# Side-chain replacements in a nanobody against ribosomal protein L7ae

The target is 50S ribosomal protein L7ae from a Bacillota bacterium: MSYLNMLGLAQAAGAVVAGEGAVEAALRKSRVRLLLLASDASSNTTKRFRNLARRFQVPLLVIPASKDELGKCIGKGMRAVVGLTRHEFARLIEQGVQHEERAKTL

The starting nanobody, numbered sequentially along its chain: QVQLVETGGGLVQPGGSLKLSCAASGSISSAIITGWYRQAPGKQRELVATMTIDGATASEDSVKGRFTISRDNAKNTVYLQMNSLKPEDTAVYYCNAIYLFGGVREYWGQGTQVTVSS

Computed backbone of the complex, before any changes:
């Protein structure tokens, strides 16, 4: 199962927050276990969420998926950032992203 | 309503192996997530290993390479193979399953004790 399909399952289980405002609010409430940034997130969004991730001590991954792909896998419009709120999904997605990065030849 | 029952716990020497079983009263193949958690005395319950409906797995770093989650859909059973056991693996081990039955339904077993001691 791809990590994008795992994100779809996480969304169905209520374990995803999506969009810059919602994700920042969830971070401030200590609800986020993992942050994901789309590969084509703007430099401003990337800088903002790298700073927030550091501040709240939450791991952050920049994933190969575009904003369109990231939004689509959770049944929404384009999303630059999502947060996982449950550890089991965060762990599954981290490993899924790592497996896909290792499988690339170039 | 799904009932989960863990078996296979016991006393084992360091370096030994155990295989835990979690029998489900309902279809385990319909669970979107299944997993094993453990709770040592005085500690919070922690994830050990988890598996998606499609069979993708993840495990915590402390057990990576030593523990393997698997399932048998025909027997409605999830397993945890535990190898190279250490005293720090001593805990009550719990089976967990999450379903979507028109809403999120999460079920826990009662737990099975694993004790690693000489």
């Amino acid at each position: 199962m791809s990590y994008l399909n795992m994100l779809g399952l996480a969304q169905a289980a209520g374990a995803v927050v999506a969009g810059e405002g919602a994700v920042e609010a969830a971070l401030r409430k200590s609800r986020v276990r993992l942050l994901l940034l789309a590969s084509d997130a703007s430099s401003n969004t990337t800088k903002r969420f790298r700073n927030l991730a550091r501040r709240f001590q939450v791991p952050l991954l920049v994933i190969p998926a575009s904003k369109d792909e990231l939004g689509k896998c959770i049944g929404k419009g384009m999303r630059a950032v999502v947060g996982l709120t449950r550890h089991e999904f965060a762990r599954l997605i981290e490993q899924g992203v790592q497996h896909e990065e290792r499988a690339k030849t170039l | 309503q799904v009932q989960l029952v863990e078996t296979g716990g016991g006393l084992v020497q360091p370096g030994g192996s155990l295989k835990l079983s979690c029998a489900a009263s309902g279809s385990i193949s319909s669970a979107i997530i299944t997993g094993w958690y453990r709770q040592a005395p005085g500690k919070q319950r922690e994830l050990v290993a988890t598996m998606t409906i499609d069979g993708a797995t993840a495990s915590e770093d402390s057990v990576k390479g030593r523990f393997t989650i698997s399932r048998d859909n025909a027997k409605n059973t999830v397993y945890l193979q535990m190898n190279s056991l250490k005293p720090e693996d001593t805990a009550v081990y719990y089976c967990n399953a999450i379903y979507l039955f028109g809403g999120v339904r999460e079920y826990w077993g009662q737990g099975t004790q694993v004790t690693v001691s000489s």

All effects on binding described here, and the structures behind them, are computed by a prediction model and are not laboratory measurements.

1. Are the binder replacements I33L and T52D, made together, likely to hurt the interaction? Prediction: Yes, they likely hurt it badly. In the starting design, I33 in CDR1 rests against target F89, and T52 in CDR2 against target L92. The variant has no reliable placement on the target. A charged aspartate beside a leucine may be costly to bury, but this step cannot separate the two replacements. Neither is kept.

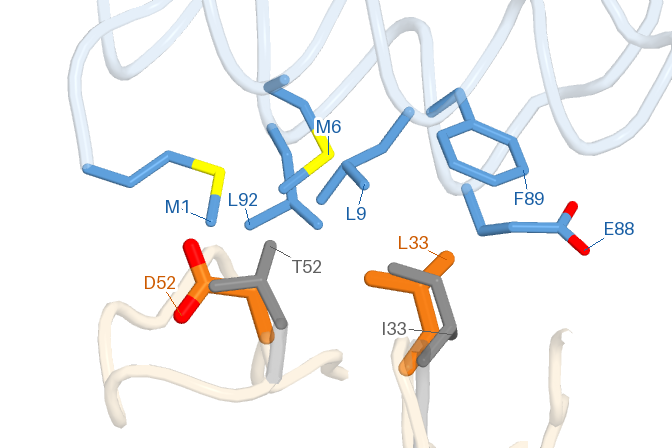
I33L and T52D near target F89 and L92, with old side chains in gray, new ones in orange and target residues in blue. Each close-up shows one of several predicted models, with close polar atoms joined by dashes; some don't hold up in repeat predictions, and the text doesn't count them.

2. Would I32P in CDR1 compromise the binder's hold on the target? Prediction: Yes, the hold probably weakens. Binder I32 only grazes target L9 and A13, yet with proline the binding position becomes uncertain. Since there is little direct contact to lose, proline's restricted backbone may be distorting the loop. The starting design remains the best design so far.

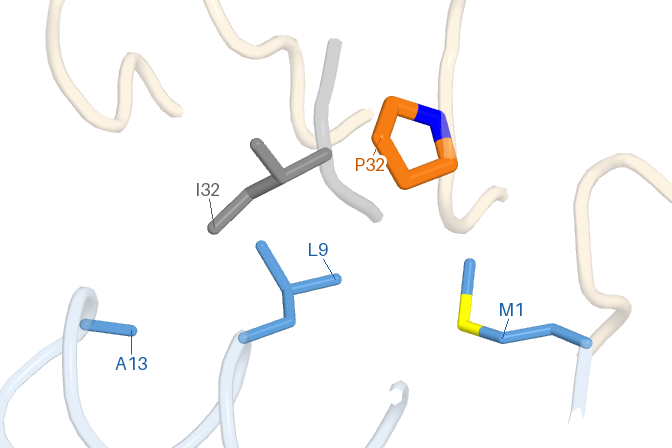
I32P with target M1, L9 and A13.

3. How does V104W in CDR3 alter the way the binder recognises the target? Prediction: Modelled recognition worsens sharply. Binder V104 sits against target A13, while the tryptophan variant finds no convincing fit. The large, rigid indole may need more room than this spot on the helix offers. Valine stays.

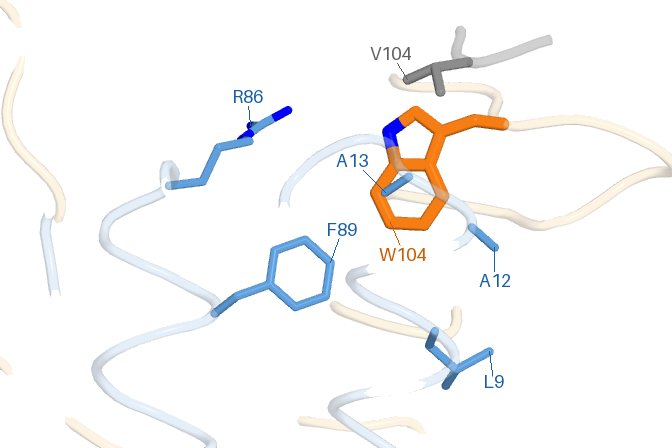
V104W with target A12, A13 and R86.

4. If only variants that improve binding are kept, does the pair I98M and E106R in CDR3 qualify? Prediction: It does not; expected binding falls steeply. Binder I98 lightly touches target R86 and E88, and binder E106 forms a salt bridge with R86 while lying near the like-charged E88. The variant's contacts cannot be established. Arginine might suit E88, but it would turn the attraction to R86 into repulsion, a plausible cause that the pair alone cannot prove.

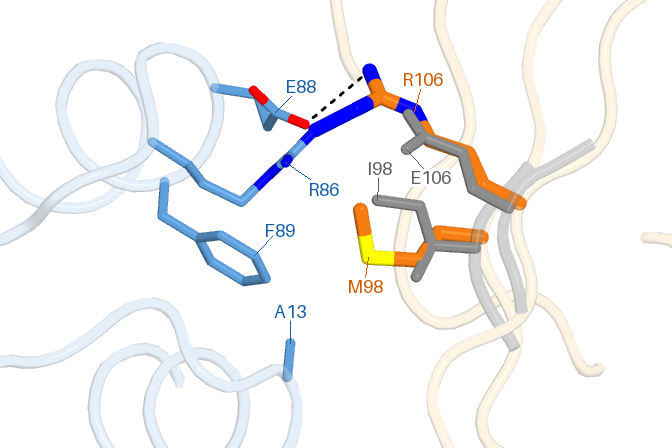
I98M and E106R with target R86, E88 and F89.

5. After T57L in CDR2, does binding to the target go down? Prediction: No, computed binding goes up. Threonine and leucine both just skim target L92 and Q95, and binder E60 loses its packing against target H87, so the contacts do not explain the gain. T57L is carried forward in the best design so far.

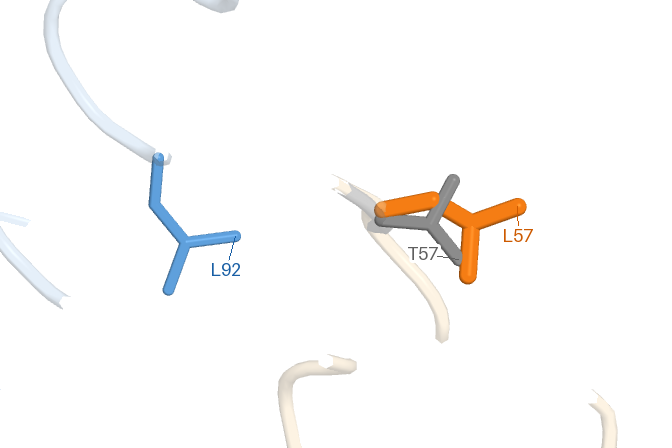
T57L with target L92.

6. What does D54M in CDR2 do to affinity for the target? Prediction: It greatly reduces the expected affinity. Binder D54 lies against target M1, at the start of the chain, and with methionine the model cannot settle on a complex. A short, negative side chain may suit the target's amino terminus better than a long, nonpolar one. D54 is retained.

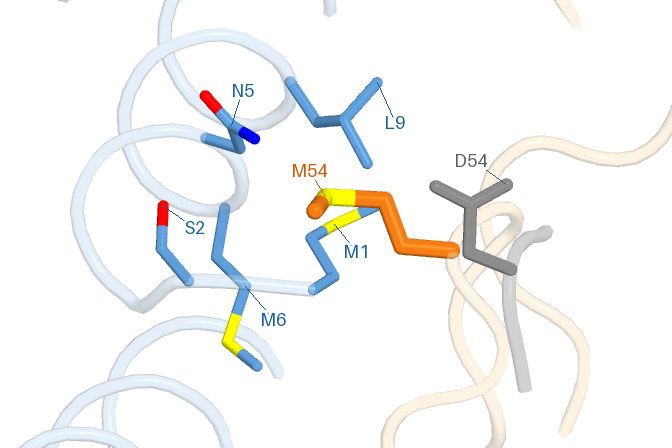
D54M laid onto the earlier design's pose, with target M1, S2 and N5.

7. Is A56D in CDR2 likely to harm the interaction? Prediction: Yes, the predicted harm is severe. Binder A56 makes only glancing contact with target M1, M6 and L92, and the aspartate variant has no dependable binding position. All three neighbours have hydrophobic side chains, so a carboxylate here would probably shed water with little compensation. The replacement is dropped.

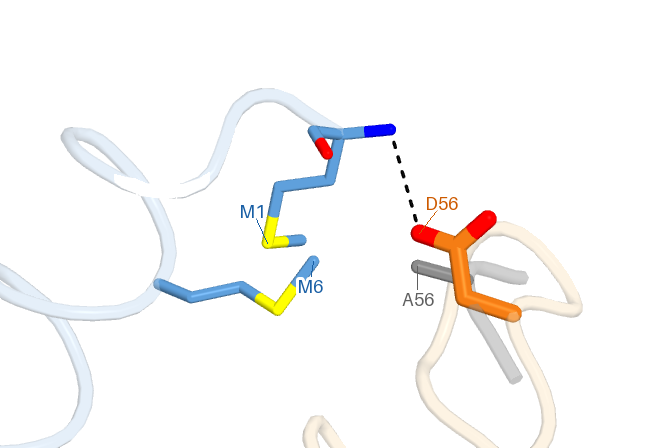
A56D with target M1 and M6.

8. Would D54E loosen the binder's hold? Prediction: Yes, the modelled hold is far weaker. Glutamate preserves the charge of binder D54 and adds just one methylene group, yet the contact with target M1 gives way to an unresolved interface. With methionine also faring poorly, the inference is that aspartate's short reach or its effect on loop shape matters, and that charge alone is insufficient. D54 stays.

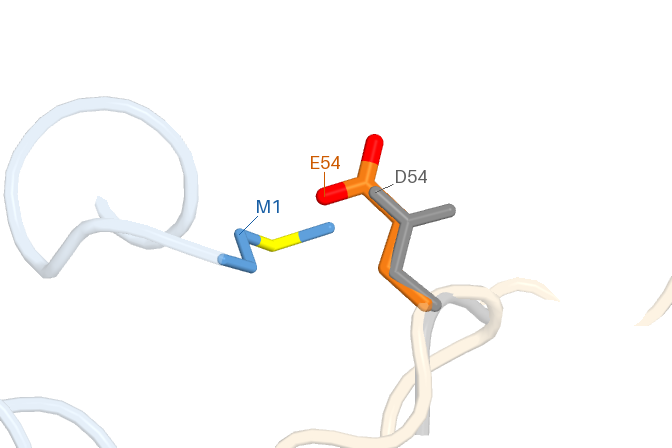
D54E laid onto the earlier design's pose, with target M1.

9. How does I33L on its own alter recognition of the target? Prediction: Computed recognition improves. Binder I33 packs against target F89, whereas L33 keeps that contact and also reaches target E88 and L92. Leucine branches farther from the backbone, which seems to spread the same volume better across this helix. The result also points to T52D as the likely trouble in step 1. I33L joins T57L in the best design so far.

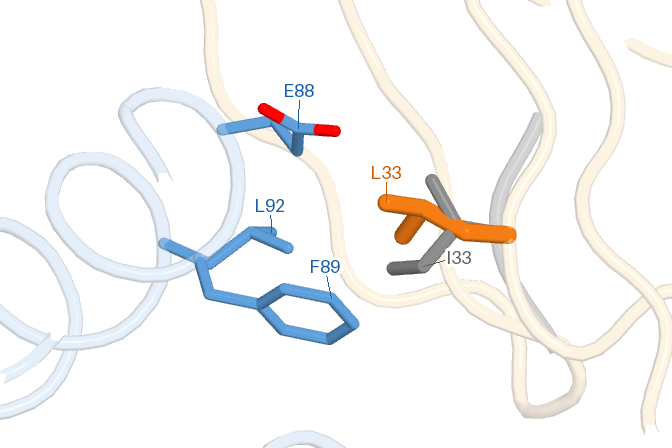
I33L with target E88, F89 and L92.

10. Does L57P in CDR2 qualify as a replacement that improves binding? Prediction: It does not; predicted binding goes down. Binder L57 brushes target L92 and Q95, while proline makes no lasting contact. Nearby, binder A58 loses its packing with target R91 and L92, and binder S59 loses its backbone hydrogen bond to Q95. Binder I32 gains packing with target A13, and binder D54 a hydrogen bond to the backbone of target M1, but these do not make up the difference. Proline probably disturbs the adjoining strand, and L57 is kept.

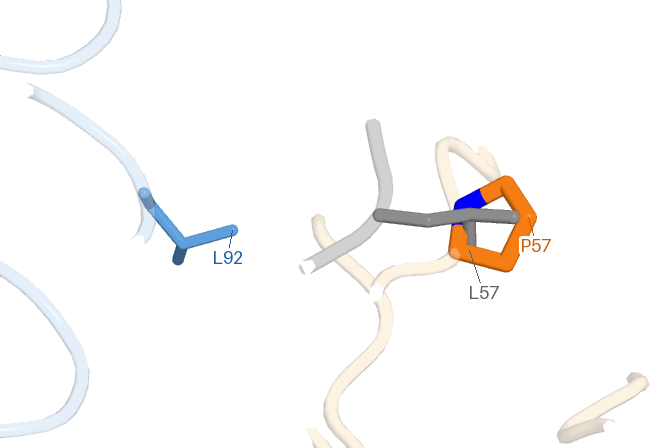
L57P with target L92.

11. After T52W in CDR2, does binding decline? Prediction: Yes, it is expected to decline a great deal. In the best design so far, binder T52 nestles against target L9 and L92, while the tryptophan variant cannot be placed with confidence. A site between two helical segments probably has too little space for an indole. Threonine remains.

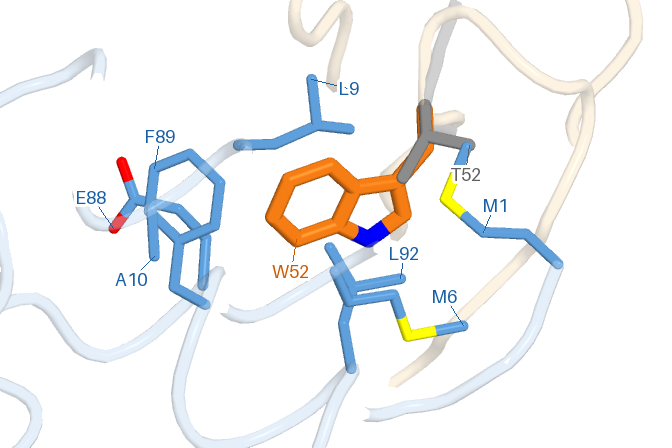
T52W laid onto the earlier design's pose, with target M6, L9 and L92.

12. What does I98M alone do to affinity? Prediction: It raises the modelled affinity. Binder I98 in CDR3 only skirts target R86 and E88, but M98 packs against target F89. Methionine's longer, flexible chain appears to reach the aromatic ring, a good partner for its sulfur. This makes E106R the likely cause of the loss in step 4. I98M is carried forward with I33L and T57L.

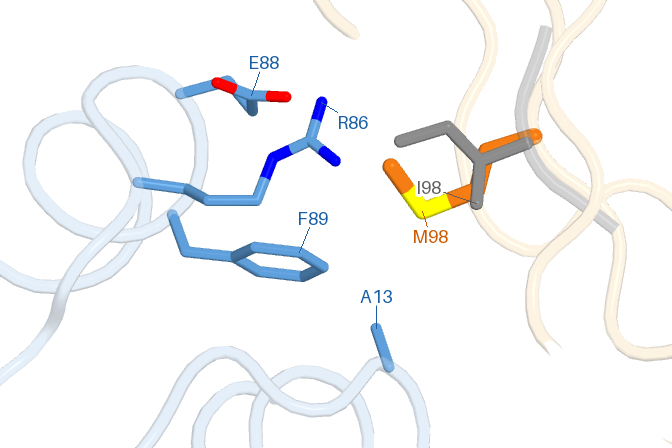
I98M with target R86, E88 and F89.

13. Is I32M in CDR1 likely to hurt the interaction? Prediction: No, the interaction probably stays about the same. Binder M32 packs against target L9, which isoleucine hardly reaches. Binder D54 gains a hydrogen bond to the backbone of target M1, and binder L57 a backbone hydrogen bond to target Q95. However, binder L33, T52 and A58 lose packing with target E88, L9 and R91 respectively, and binder K64 approaches the like-charged R91. Gains and losses seem to cancel, and I32 stays.

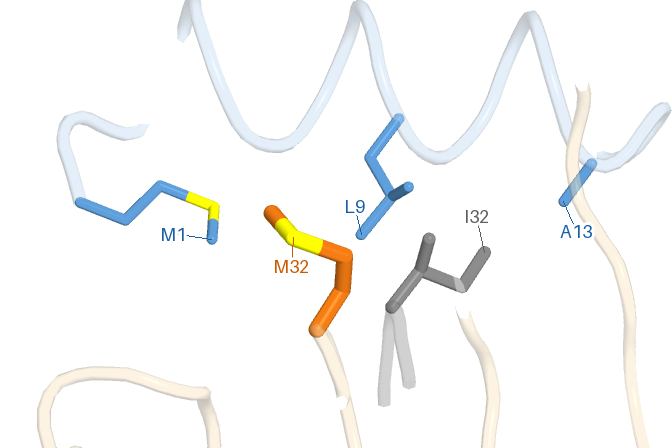
I32M with target M1, L9 and A13.

14. Would M98R in CDR3 compromise the hold on the target? Prediction: Yes, the computed hold weakens drastically. Binder M98 leans on target F89, and with arginine no trustworthy arrangement emerges. Although target E88 offers an opposite charge nearby, arginine would bring its positive charge into a nonpolar contact close to target R86, which may explain the loss. M98 is retained.

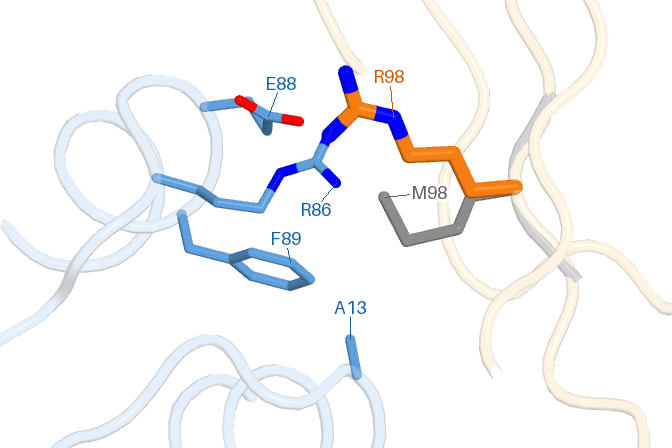
M98R laid onto the earlier design's pose, with target R86, E88 and F89.

15. How do A58L in CDR2 and V104M in CDR3 together alter recognition? Prediction: Recognition is expected to improve. Each position keeps its partners: target R91 and L92 for binder L58, and target A13 for binder M104. Binder T52 shifts from target L9 to M6, and binder D54 gains a hydrogen bond to the backbone of target M1. Binder L57 gains a backbone hydrogen bond to target Q95, while binder S59 loses those to R91 and Q95. The larger nonpolar side chains may fill their sites better, with methionine bending where the tryptophan of step 3 cannot, but neither replacement can be credited alone. Both enter the best design so far.

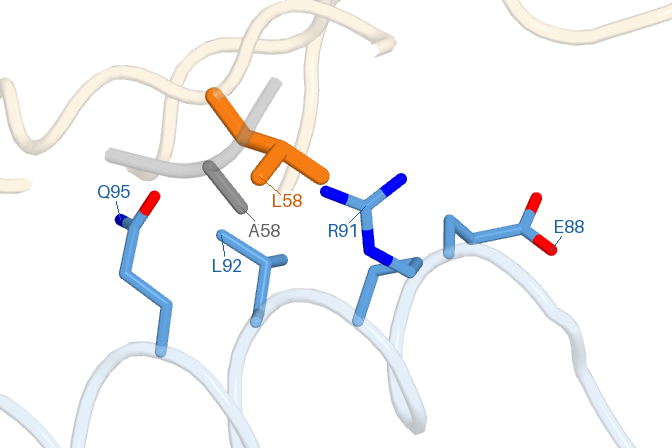
A58L with target R91, L92 and Q95.

16. With improved binding as the requirement, does L58W in CDR2 qualify? Prediction: It does not; modelled binding drops. Binder W58 keeps leucine's contacts with target R91 and L92 and adds Q95. In the binder's framework, though, L47 loses its packing with target H87, and E60 loses both its hydrogen bond to H87 and its salt bridge with R91. The bulky ring seems to gain local contact by displacing the neighbouring framework. L58 stays.

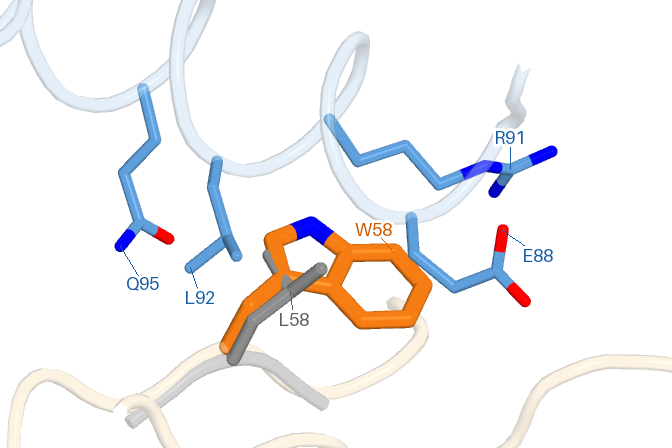
L58W with target R91, L92 and Q95.

17. After L58I in CDR2 and L100D in CDR3, does binding go down? Prediction: Yes, predicted binding goes down sharply. Binder L58 lies against target R91 and L92, and binder L100 covers target A12 and A13. The variant's interface is too uncertain to describe. Alanine side chains offer nothing to a carboxylate, which makes L100D the more obvious suspect, though isoleucine's different branching could also contribute. Neither is kept.

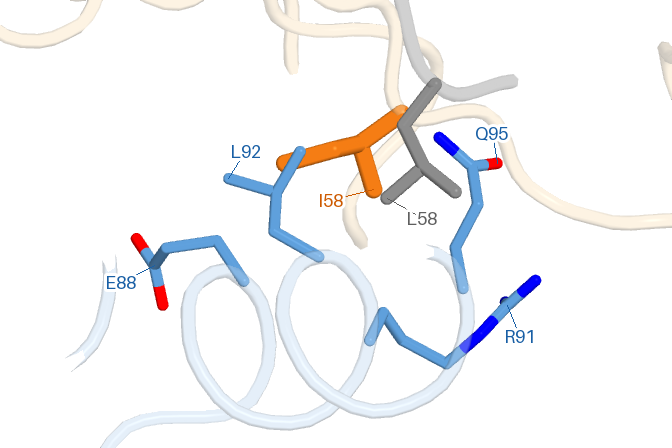
L58I laid onto the earlier design's pose, with target R91, L92 and Q95.

The best design overall carries I33L, T57L, A58L, I98M and V104M. Its interface is modelled with confidence, and it is predicted to bind far better than the starting design.

Its sequence is: QVQLVETGGGLVQPGGSLKLSCAASGSISSAILTGWYRQAPGKQRELVATMTIDGALLSEDSVKGRFTISRDNAKNTVYLQMNSLKPEDTAVYYCNAMYLFGGMREYWGQGTQVTVSS

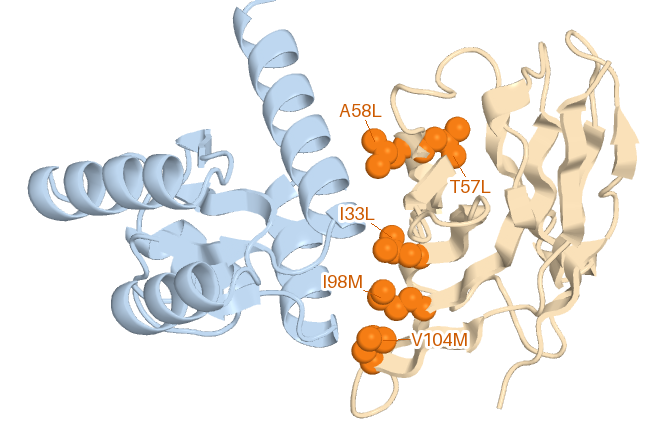
The whole final complex, with the target in pale blue, the binder in pale orange and the side chains that differ from the start as orange spheres.

Against this target, the predictions favor medium-sized nonpolar side chains over the hydrophobic parts of the helices. Binder L33 and M98, each helpful as a single replacement, meet target F89, while binder L33, T50, T52 and L58 gather around target L92. Binder L100 covers target A12 and A13, and M104 also meets A13, although L58 and M104 are supported only as a pair. Leucine is favored at binder position 57 too, for reasons the contacts leave open.

Around this patch, the favored design matches the target's polar groups. Binder E106 pairs with target R86, and binder E60 and D61 with target R91. Hydrogen bonds join binder Y37 to target E88, binder E60 to target H87 and binder D54 to the backbone of target M1, while binder L47 rests against H87 and E88. Of these positions, only 54 is varied alone, and there aspartate is preferred to both glutamate and methionine.

The predictions disfavor tryptophan at binder positions 52, 58 and 104, proline at 32 and 57, and new charges beside nonpolar target surface, as with A56D, M98R and probably T52D and L100D. Reversing the charge that faces target R86 also appears costly. They favor modest gains in packing that leave the surrounding salt bridges in place.